Mutations in an antibody Fv modelled against an archaeal NUDIX protein

The starting design is an antibody Fv whose heavy chain (HC) and light chain (LC) both rest against the target, a NUDIX domain-containing protein from Methanonatronarchaeia. All structures and outcomes described here are computed, not measured. Residues are numbered sequentially along each chain, not by an antibody scheme.

Target: MAKYTIIVCYRDNEFLLVYNPERGWEFPGGKIKENETPQKAAQREFKEETAYRPRSLKIIEKDREKSIFKAELGERTKQKSEYPIAFFRKLPENLSFPQKEYKKIIEKTKQRSKQNP

Starting design: VH: DVQLQESGPSLVKPSQTLSLTCSVTGDSIASGRRSWIRKFPGNRLEYMGFVNFNGSTGYNPSLKSRISITRDTSKNQYYLDLNSVTTEDTATYYCANPSMKYWGQGTLVTVSA VL: DIVLTQSPATLSVTPGNSVSLSCRASQSVLNLLHWYQQKSHESPRLLIKYATTLNSGIPSRFSGSGSGTDFTLSINSVETEDFGMYFCQQLFGNIPTFGGGTKLEIK

A model of the two together, with the target as the first chain:
């Protein structure tokens, strides 16, 4: 059972990152609550952190530690975002985790997107 | 109730290594970026560097290879080592939490022969 | 890396008057800019987060504005307790550098 979720959200050809004041730029996400599905956790965390709803949320990868979702940017909510956000075509420098991890995740979402249902 | 406390020598001779400890209470250092900052006598602040939650570090290029920031999560402490000090390293040294909302009280370190 | 230029270096003001302090970044830092106050013999105090958000417990006479490269800290009706140093800090780059500071002093 996955412990946390990660959401890779696109607006056109740019992906969304949040600025975590404790670490740096990272994909939106967080811990999955007790009695909460990974999908519900992804929707909740994305809305809380970015003030947007995800659209077309689908799972890309799941293992014992994490569930990774791909989404498109949905509607802006009226709530205040927990973190500063920005959209990037290329990864910024101040990343929370090693750059190679972001590149691997982004590449997986691009391969999956070519297999349109 | 987050508190940070700097400790270490108040006087260091030129060419020696300045070593300081930041002791943290009310928060775990395992989860975030931990910083060292200094204030020079002319009231200029310099961000020195950080140690990240995963042990990785980032250092101000002005300090080059003279700086080392390490941590001991079991003691909830992190450390500053600054090698080959000169009188220009005389400053008040602060540690700060990831959000930079909580700072230690600062410790004046004088580098003098 | 990212250089923050604060102006003026020193600002003399009579209590009761309002002031604005400038911070200019060498490249865009989005809204990732904080403002701090530091009085003599005290640790820095976080005033404004993310360019415009007033930190908890900070008087409402302080406000921040700007984004990208140009930022302003405003103090409406300066009080005697406000004198001291003011610093901006950017959080966009790998090293979150500080500006050179503005000294606010009594006229």
């Amino acid at each position: 059972m996955a412990k946390y979720t990660i959401i890779v959200c696109y607006r056109d050809n740019e992906f969304l990152l949040v600025y975590n004041p404790e670490r740096g730029w990272e994909f939106p996400g967080g811990k999955i609550k007790e009695n909460e599905t990974p999908q519900k956790a992804a929707q909740r965390e994305f809305k809380e952190e970015t003030a947007y709803r995800p659209r077309s949320l689908k799972i890309i990868e799941k293992d014992r530690e994490k569930s990774i979702f791909k989404a498109e940017l949905g509607e802006r909510t009226k709530q205040k975002s927990e973190y500063p956000i920005a959209f990037f075509r290329k990864l910024p420098e101040n990343l929370s985790f090693p750059q190679k991890e972001y590149k691997k995740i982004i590449e997986k979402t691009k391969q999956r997107s070519k297999q349109n249902p | 109730d987050v508190q940070l406390q700097e400790s270490g020598p108040s006087l260091v001779k030129p060419s020696q290594t300045l070593s300081l400890t930041c002791s943290v209470t009310g928060d775990s250092i395992a989860s975030g970026r931990r910083s060292w900052i200094r204030k020079f006598p002319g009231n200029r602040l310099e961000y020195m560097g950080f140690v990240n939650f995963n042990g990785s570090t980032g250092y101000n290029p002005s300090l080059k290879s003279r700086i080392s920031i390490t941590r001991d999560t079991s003691k909830n402490q992190y450390y500053l080592d600054l090698n080959s000090v000169t009188t220009e390293d005389t400053a008040t040294y602060y540690c700060a939490n990831p959000s930079m909302k909580y700072w230690g009280q600062g410790t004046l370190v004088t580098v003098s022969a | 890396d990212i250089v923050l230029t604060q102006s003026p270096a020193t600002l003399s003001v009579t209590p009761g008057n309002s002031v604005s302090l400038s911070c200019r970044a060498s490249q865009s830092v989005l809204n990732l800019l904080h403002w701090y106050q530091q009085k003599s013999h005290e640790s820095p105090r976080l005033l404004i987060k993310y360019a415009t958000t007033l930190n908890s417990g900070i008087p409402s006479r302080f406000s921040g504005s700007g984004s990208g490269t140009d930022f302003t800290l405003s103090i409406n009706s300066v009080e005697t307790e406000d004198f001291g140093m003011y610093f901006c800090q950017q959080l966009f780059g790998n090293i979150p550098t500080f500006g050179g500071g503005t000294k606010l002093e009594i006229k």

HC R33 hydrogen bonds to target N94 and to the backbone of target E22 and R23. HC F53 lies against target R23 and F97, and HC P98 against target E22. LC L30, L32 and Y50 cover a largely nonpolar patch formed by target Y19, W25 and P84, while LC L91 and N94 meet the target loop at E93 and N94. Each step mutates the best design so far, called the reference, and is compared with it.

Step 1 changes LC N to S at position 94, where the asparagine rests on target E93. The prediction is essentially unchanged, and the starting design remains the reference. Serine only grazes target E93 and N94, which suggests that the asparagine's contact contributes little.

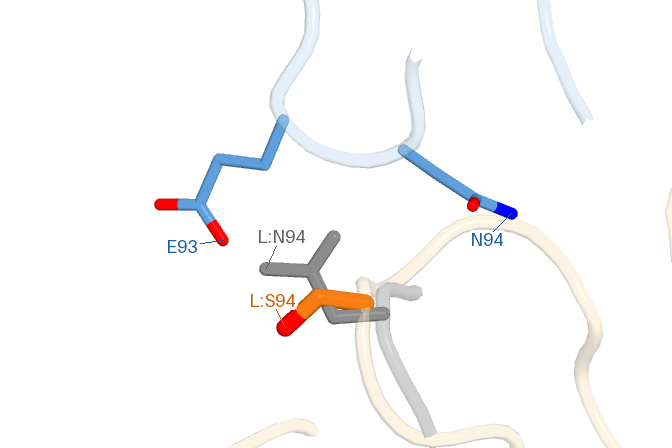
LC N to S at position 94 beside target E93 and N94, with the old side chain in gray, the new one in orange and target residues in blue. In every panel, a dashed line is a polar contact in that particular model; the text follows the consensus of the predictions, so the two can differ.

Step 2 pairs LC Y to Q at position 50 with LC L to Y at position 91. Y50 lies on target Y19 and P84, and L91 makes a backbone hydrogen bond to target N94. By the model, this variant is far less likely to bind, and it is dropped. Neither new residue can be placed reliably. Losing an aromatic surface at 50 or adding bulk at 91 could each be responsible.

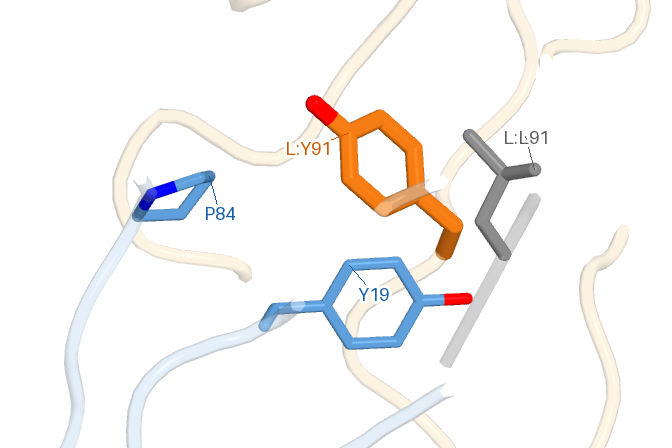
LC L to Y at position 91, with target Y19 and P84.

In step 3, HC G to H at position 32 adds a side chain where glycine hardly reaches target E22. The mutation is expected neither to help nor to hurt, and is not kept. Histidine does settle against E22, so there appears to be room here but little reward for filling it.

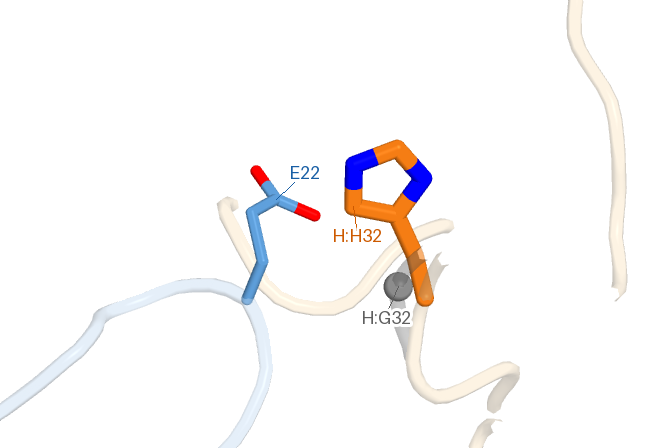
HC G to H at position 32, with target E22.

Step 4 makes HC P to K at position 98, replacing the proline that leans on target E22. It comes out level in the prediction, and the reference stands. Lysine also leans on E22 but forms no salt bridge. Placing a positive charge near a glutamate does not guarantee that the two will pair.

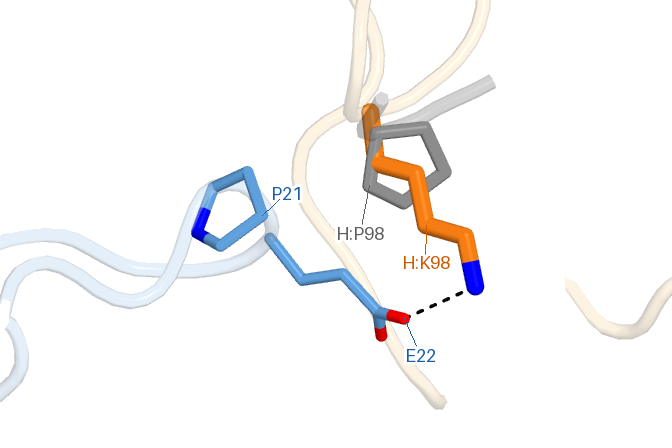
HC P to K at position 98, with target P21 and E22.

Step 5 combines LC L to M at position 30 with LC N to R at position 94. The original residues contact target W25 and E93, respectively. The predicted stability of the complex stays about the same, so neither is retained. Methionine keeps the nonpolar contact with W25 and extends to target A86, while arginine merely brushes target E93 and N94 without forming an ion pair.

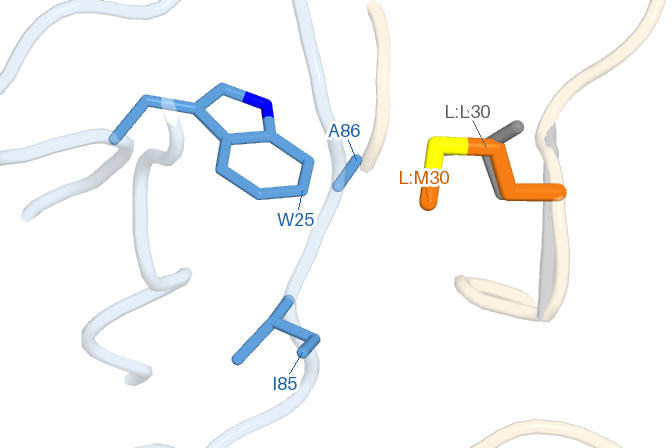
LC L to M at position 30, with target W25, I85 and A86.

Step 6 is LC L to P at position 91, the residue with the backbone hydrogen bond to target N94. The mutation is predicted to destabilize the complex and is discarded. Proline keeps that bond and adds contact with target Y19, so the contacts do not explain the loss. Its ring may constrain the CDR-L3 backbone unfavorably.

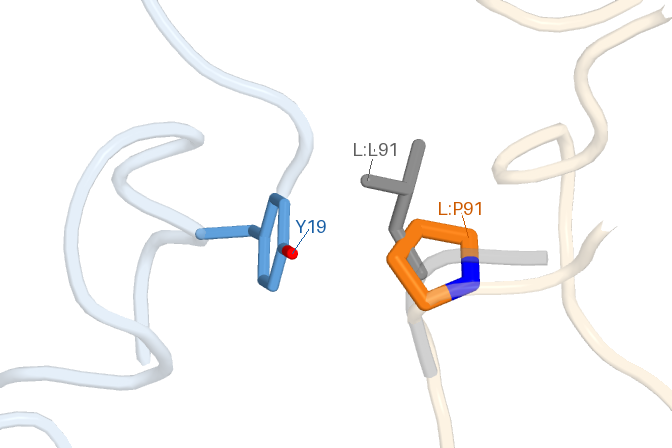
LC L to P at position 91, with target Y19.

Step 7 changes HC P to G at position 98, removing the ring that sits against target E22. This design comes out ahead in the prediction and becomes the reference. G98 and its neighbor HC S99 now make backbone hydrogen bonds to E22, and HC R34 gains a salt bridge with it. Glycine offers the backbone NH that proline lacks, but so did lysine. The likelier advantage is that its small size and flexibility let CDR-H3 close around the glutamate.

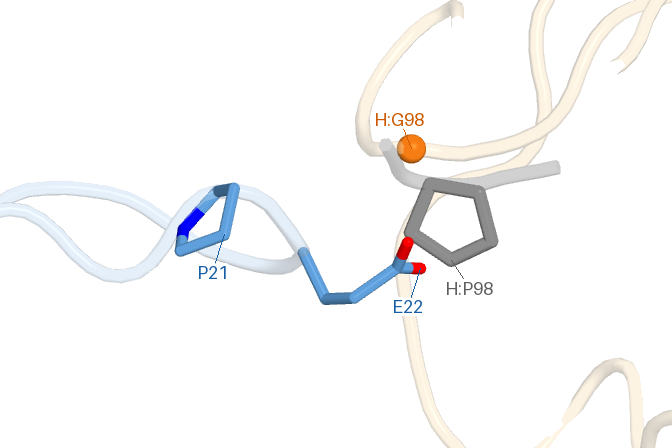
HC P to G at position 98, with target P21 and E22.

Step 8 introduces LC N to Y at position 31 and LC F to K at position 92. N31 lies just within reach of target P84, and F92 lightly touches target W25, F88 and N94. The pair is expected to hurt badly and is not kept. Tyrosine gains packing on P84 and a hydrogen bond to the backbone of target I85, while lysine skims W25 and N94 and no longer reaches F88. A charge beside this aromatic patch is a plausible cost, although the tyrosine cannot be ruled out.

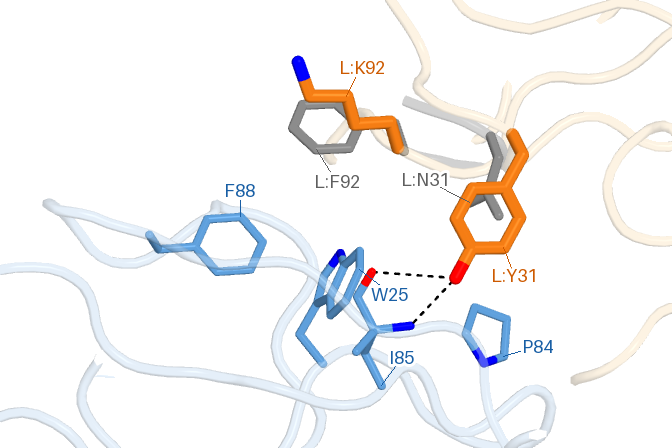
LC N to Y at position 31 and F to K at position 92, with target W25, P84, I85 and F88.

In step 9, LC L to S at position 91 shrinks the residue whose backbone bond reaches target N94. The variant is about as likely to bind as the reference, by the model, and is set aside. Serine preserves that bond and adds one to target Y19, while HC R33 packs against target R23 and LC F92 against target W25. A small polar side chain seems to fit, though the added contacts bring no clear benefit.

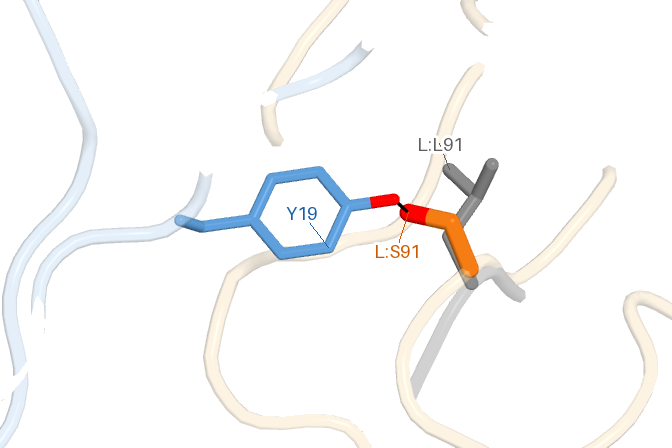
LC L to S at position 91, with target Y19.

Step 10 makes LC L to Q at position 30 and LC L to R at position 91. These leucines supply packing on target W25 and the backbone bond to target N94, respectively. Together the mutations are predicted to destabilize the complex severely, and the reference is unchanged. Glutamine only grazes W25. Arginine keeps the backbone bond and both packs on and hydrogen bonds to target Y19, but HC R34 loses its salt bridge with target E22. New HC bonds to the backbone of target L95 and S96 apparently cannot make up for the losses.

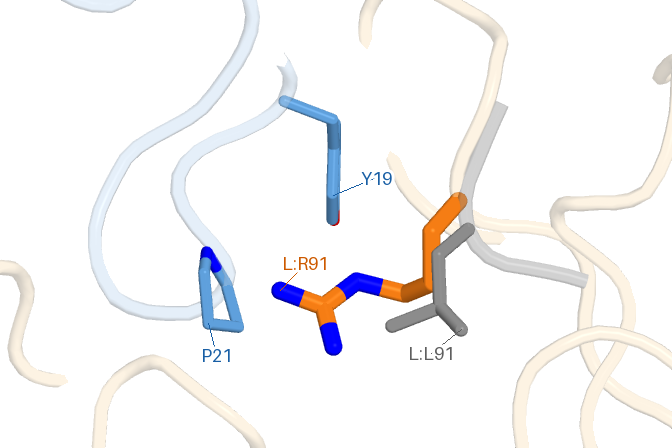
LC L to R at position 91, with target Y19 and P21.

Step 11 changes LC N to L at position 94, where the asparagine contacts target E93. By the model, the resulting design is more likely to bind, and it becomes the reference. Leucine makes only glancing contact with target E93 and N94, and HC R33 settles onto target R23. These contacts leave the gain largely unexplained, so the effect may be indirect, through the shape of CDR-L3.

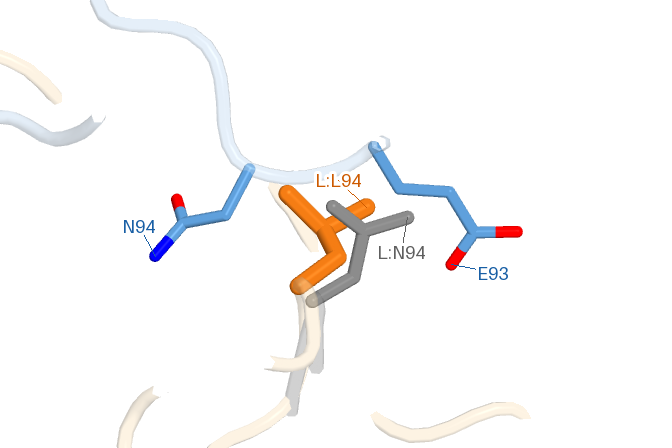
LC N to L at position 94, with target E93 and N94.

Step 12 is LC F to L at position 92. In the current reference, this phenylalanine rests on both target W25 and F88. The variant falls behind in the prediction and is dropped. Leucine holds on to W25 but loses F88, suggesting that nonpolar character is not enough and that the reach of the aromatic ring matters.

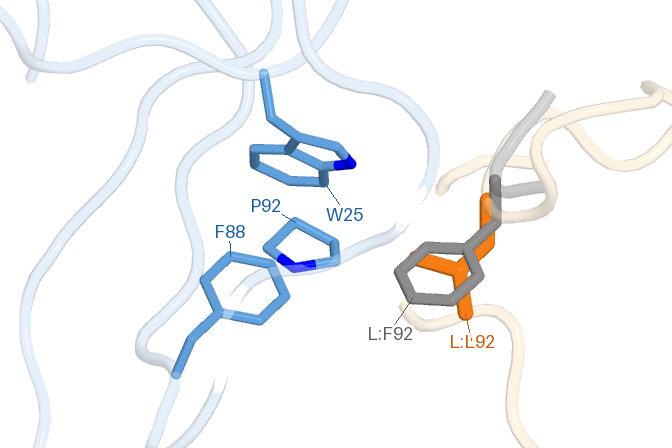
LC F to L at position 92, with target W25, F88 and P92.

Step 13 combines HC G to K at position 32, at the edge of target E22, with LC F to L at position 92, again replacing the ring on target W25 and F88. The combination is expected to hurt and is not adopted. Leucine once more misses F88. Lysine lies against E22 and HC S99 gains a hydrogen bond to it, but the salt bridge from HC R34 disappears. The leucine was unfavorable alone and may account for the result, with no sign of rescue by the lysine.

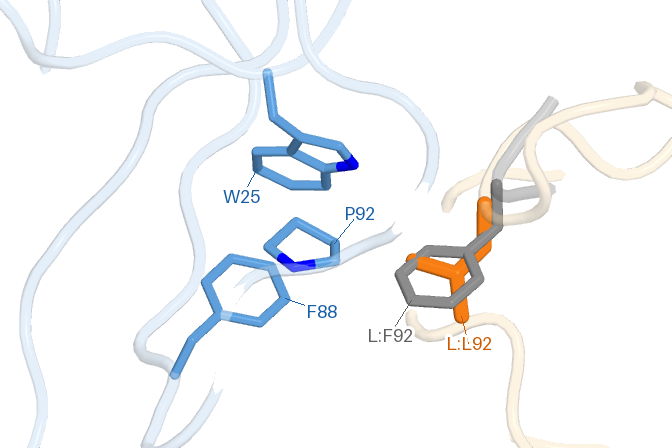
LC F to L at position 92, with target W25, F88 and P92.

Step 14 makes LC L to S at position 94, where leucine sits loosely by target E93 and N94. The model finds this variant less likely to bind, so leucine stays. Serine makes the same faint contacts, which therefore offer no explanation. The result does agree with the earlier steps, in which serine matched asparagine and leucine surpassed it.

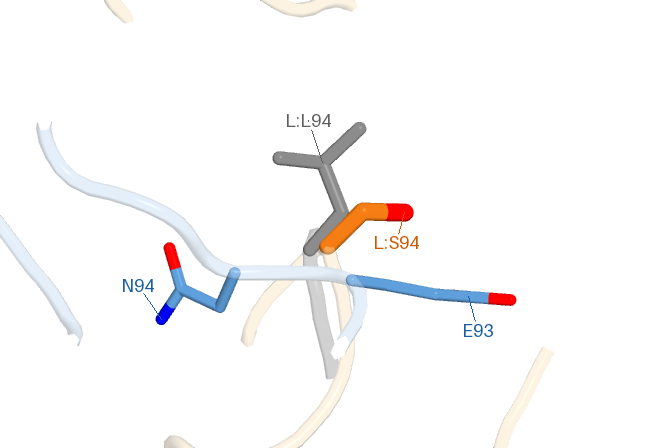
LC L to S at position 94, with target E93 and N94.

Step 15 pairs HC R to T at position 33 with LC G to Q at position 93. R33 bonds to the backbone of target E22 and R23, packs on R23 and hydrogen bonds to target N94, which G93 scarcely meets. The design comes out far behind in the prediction and is discarded. Threonine bonds only to the E22 backbone, glutamine adds little contact, and LC L30 slips off target W25. Losing the arginine's span between the target loops is a likely cause, though the glycine may matter too.

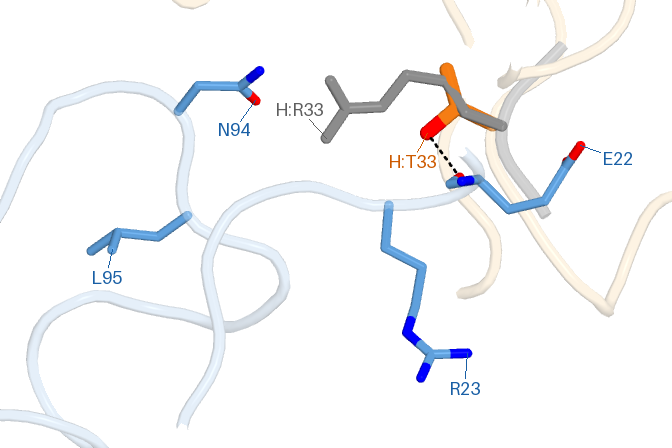
HC R to T at position 33, with target E22, R23, N94 and L95.

Step 16 introduces HC N to L at position 54 and LC L to S at position 91. N54 has no consistent contact with the target, and L91 makes its backbone bond to target N94. The pair is predicted to stabilize the complex, and both mutations enter the reference. L54 packs on target F97, and S91 keeps the backbone bond while adding one to target Y19. HC F53 gains contact with target S96 and HC S99 a hydrogen bond to target E22, although HC R33 no longer packs on target R23. Serine alone was neutral in an earlier reference, which points toward the new nonpolar contact on F97, but L54 is not tested separately.

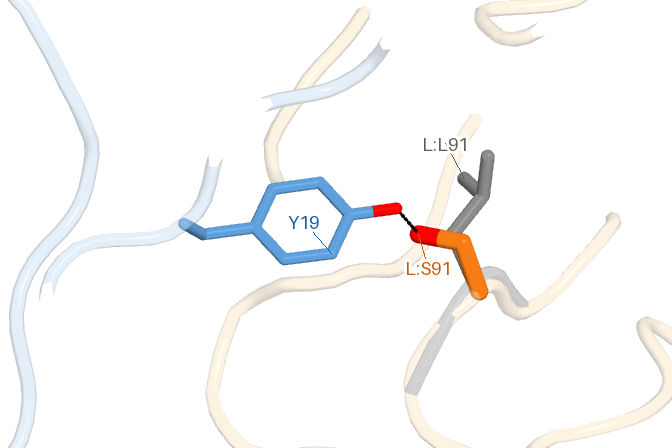
LC L to S at position 91, with target Y19.

Step 17 makes HC R to V at position 33 and HC S to T at position 99. R33 bonds to target E22, R23 and N94, while S99 rests on target P21 and hydrogen bonds to both P21 and E22. A large destabilization is predicted, and the reference stands. Valine retains only the backbone bond to E22, and threonine only the packing on P21. HC N97 and G98 also lose their bonds to E22. Valine is too short and nonpolar to stand in for arginine, and threonine's extra methyl may crowd CDR-H3, but their effects cannot be separated.

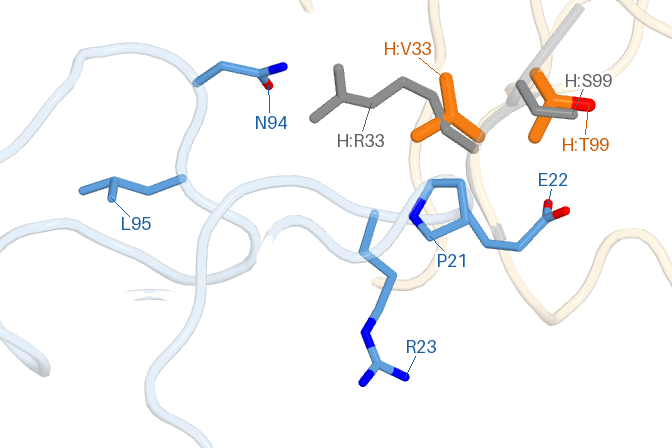
HC R to V at position 33 and S to T at position 99, with target P21, E22, R23, N94 and L95.

Step 18 combines HC R to K at position 34 with LC Y to K at position 50. R34 forms the salt bridge with target E22, and Y50 covers target Y19 and P84. These mutations are expected to hurt and are not kept. K34 has no lasting target contact despite its charge, and K50 touches P84 but not Y19. New backbone bonds appear elsewhere, while HC F53 loses target S96 and LC F92 loses target F88. The reach of the guanidinium group, the tyrosine ring, or both seem to be needed.

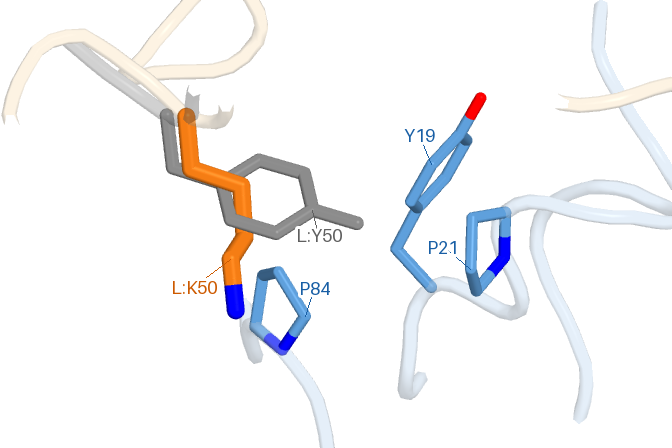
LC Y to K at position 50, with target Y19, P21 and P84.

The best design is the reference from step 16. It carries HC N to L at position 54, HC P to G at position 98, LC L to S at position 91 and LC N to L at position 94. By the model, it is far more likely to bind than the starting design, and its interface is predicted with confidence.

Final design: VH: DVQLQESGPSLVKPSQTLSLTCSVTGDSIASGRRSWIRKFPGNRLEYMGFVNFLGSTGYNPSLKSRISITRDTSKNQYYLDLNSVTTEDTATYYCANGSMKYWGQGTLVTVSA VL: DIVLTQSPATLSVTPGNSVSLSCRASQSVLNLLHWYQQKSHESPRLLIKYATTLNSGIPSRFSGSGSGTDFTLSINSVETEDFGMYFCQQSFGLIPTFGGGTKLEIK

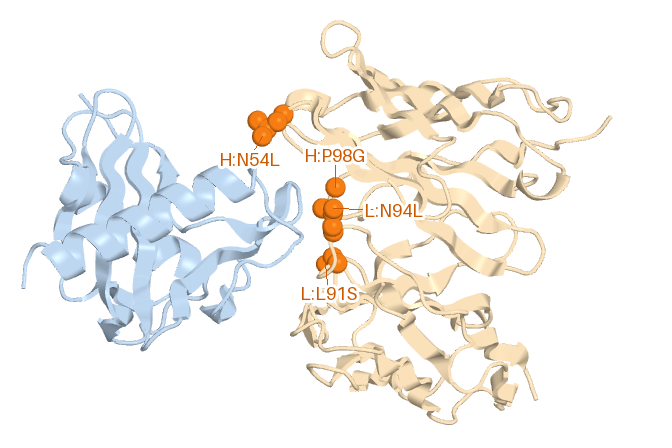
The final complex, with the target in pale blue, the binder in pale orange and side chains that differ from the start as orange spheres.

The predictions favor a polar network around target P21 and E22. Glycine at HC 98 appears to let HC N97, G98 and S99 hydrogen bond to the glutamate, while arginine at HC 34 pairs with its charge and arginine at HC 33 links this loop to target N94. Around that network they favor nonpolar cover: HC F53 and L54 on target F97, LC L30 and L32 on target W25, tyrosine at LC 50 on target Y19 and P84, and phenylalanine at LC 92 reaching target F88. Serine suits LC 91 beside target Y19, and leucine is preferred at LC 94, where it rests on target E93 in the final design.

The clearest changes to avoid, by the model, are proline at LC 91 or HC 98 and leucine in place of the ring at LC 92. Shortening HC R33 or R34, putting bulky residues at LC 91, and placing glutamine or lysine on the nonpolar patch also accompany predicted losses, though only in paired mutations. Extra positive charge near target E22 or E93 brings no predicted gain, and neither does an added contact in itself.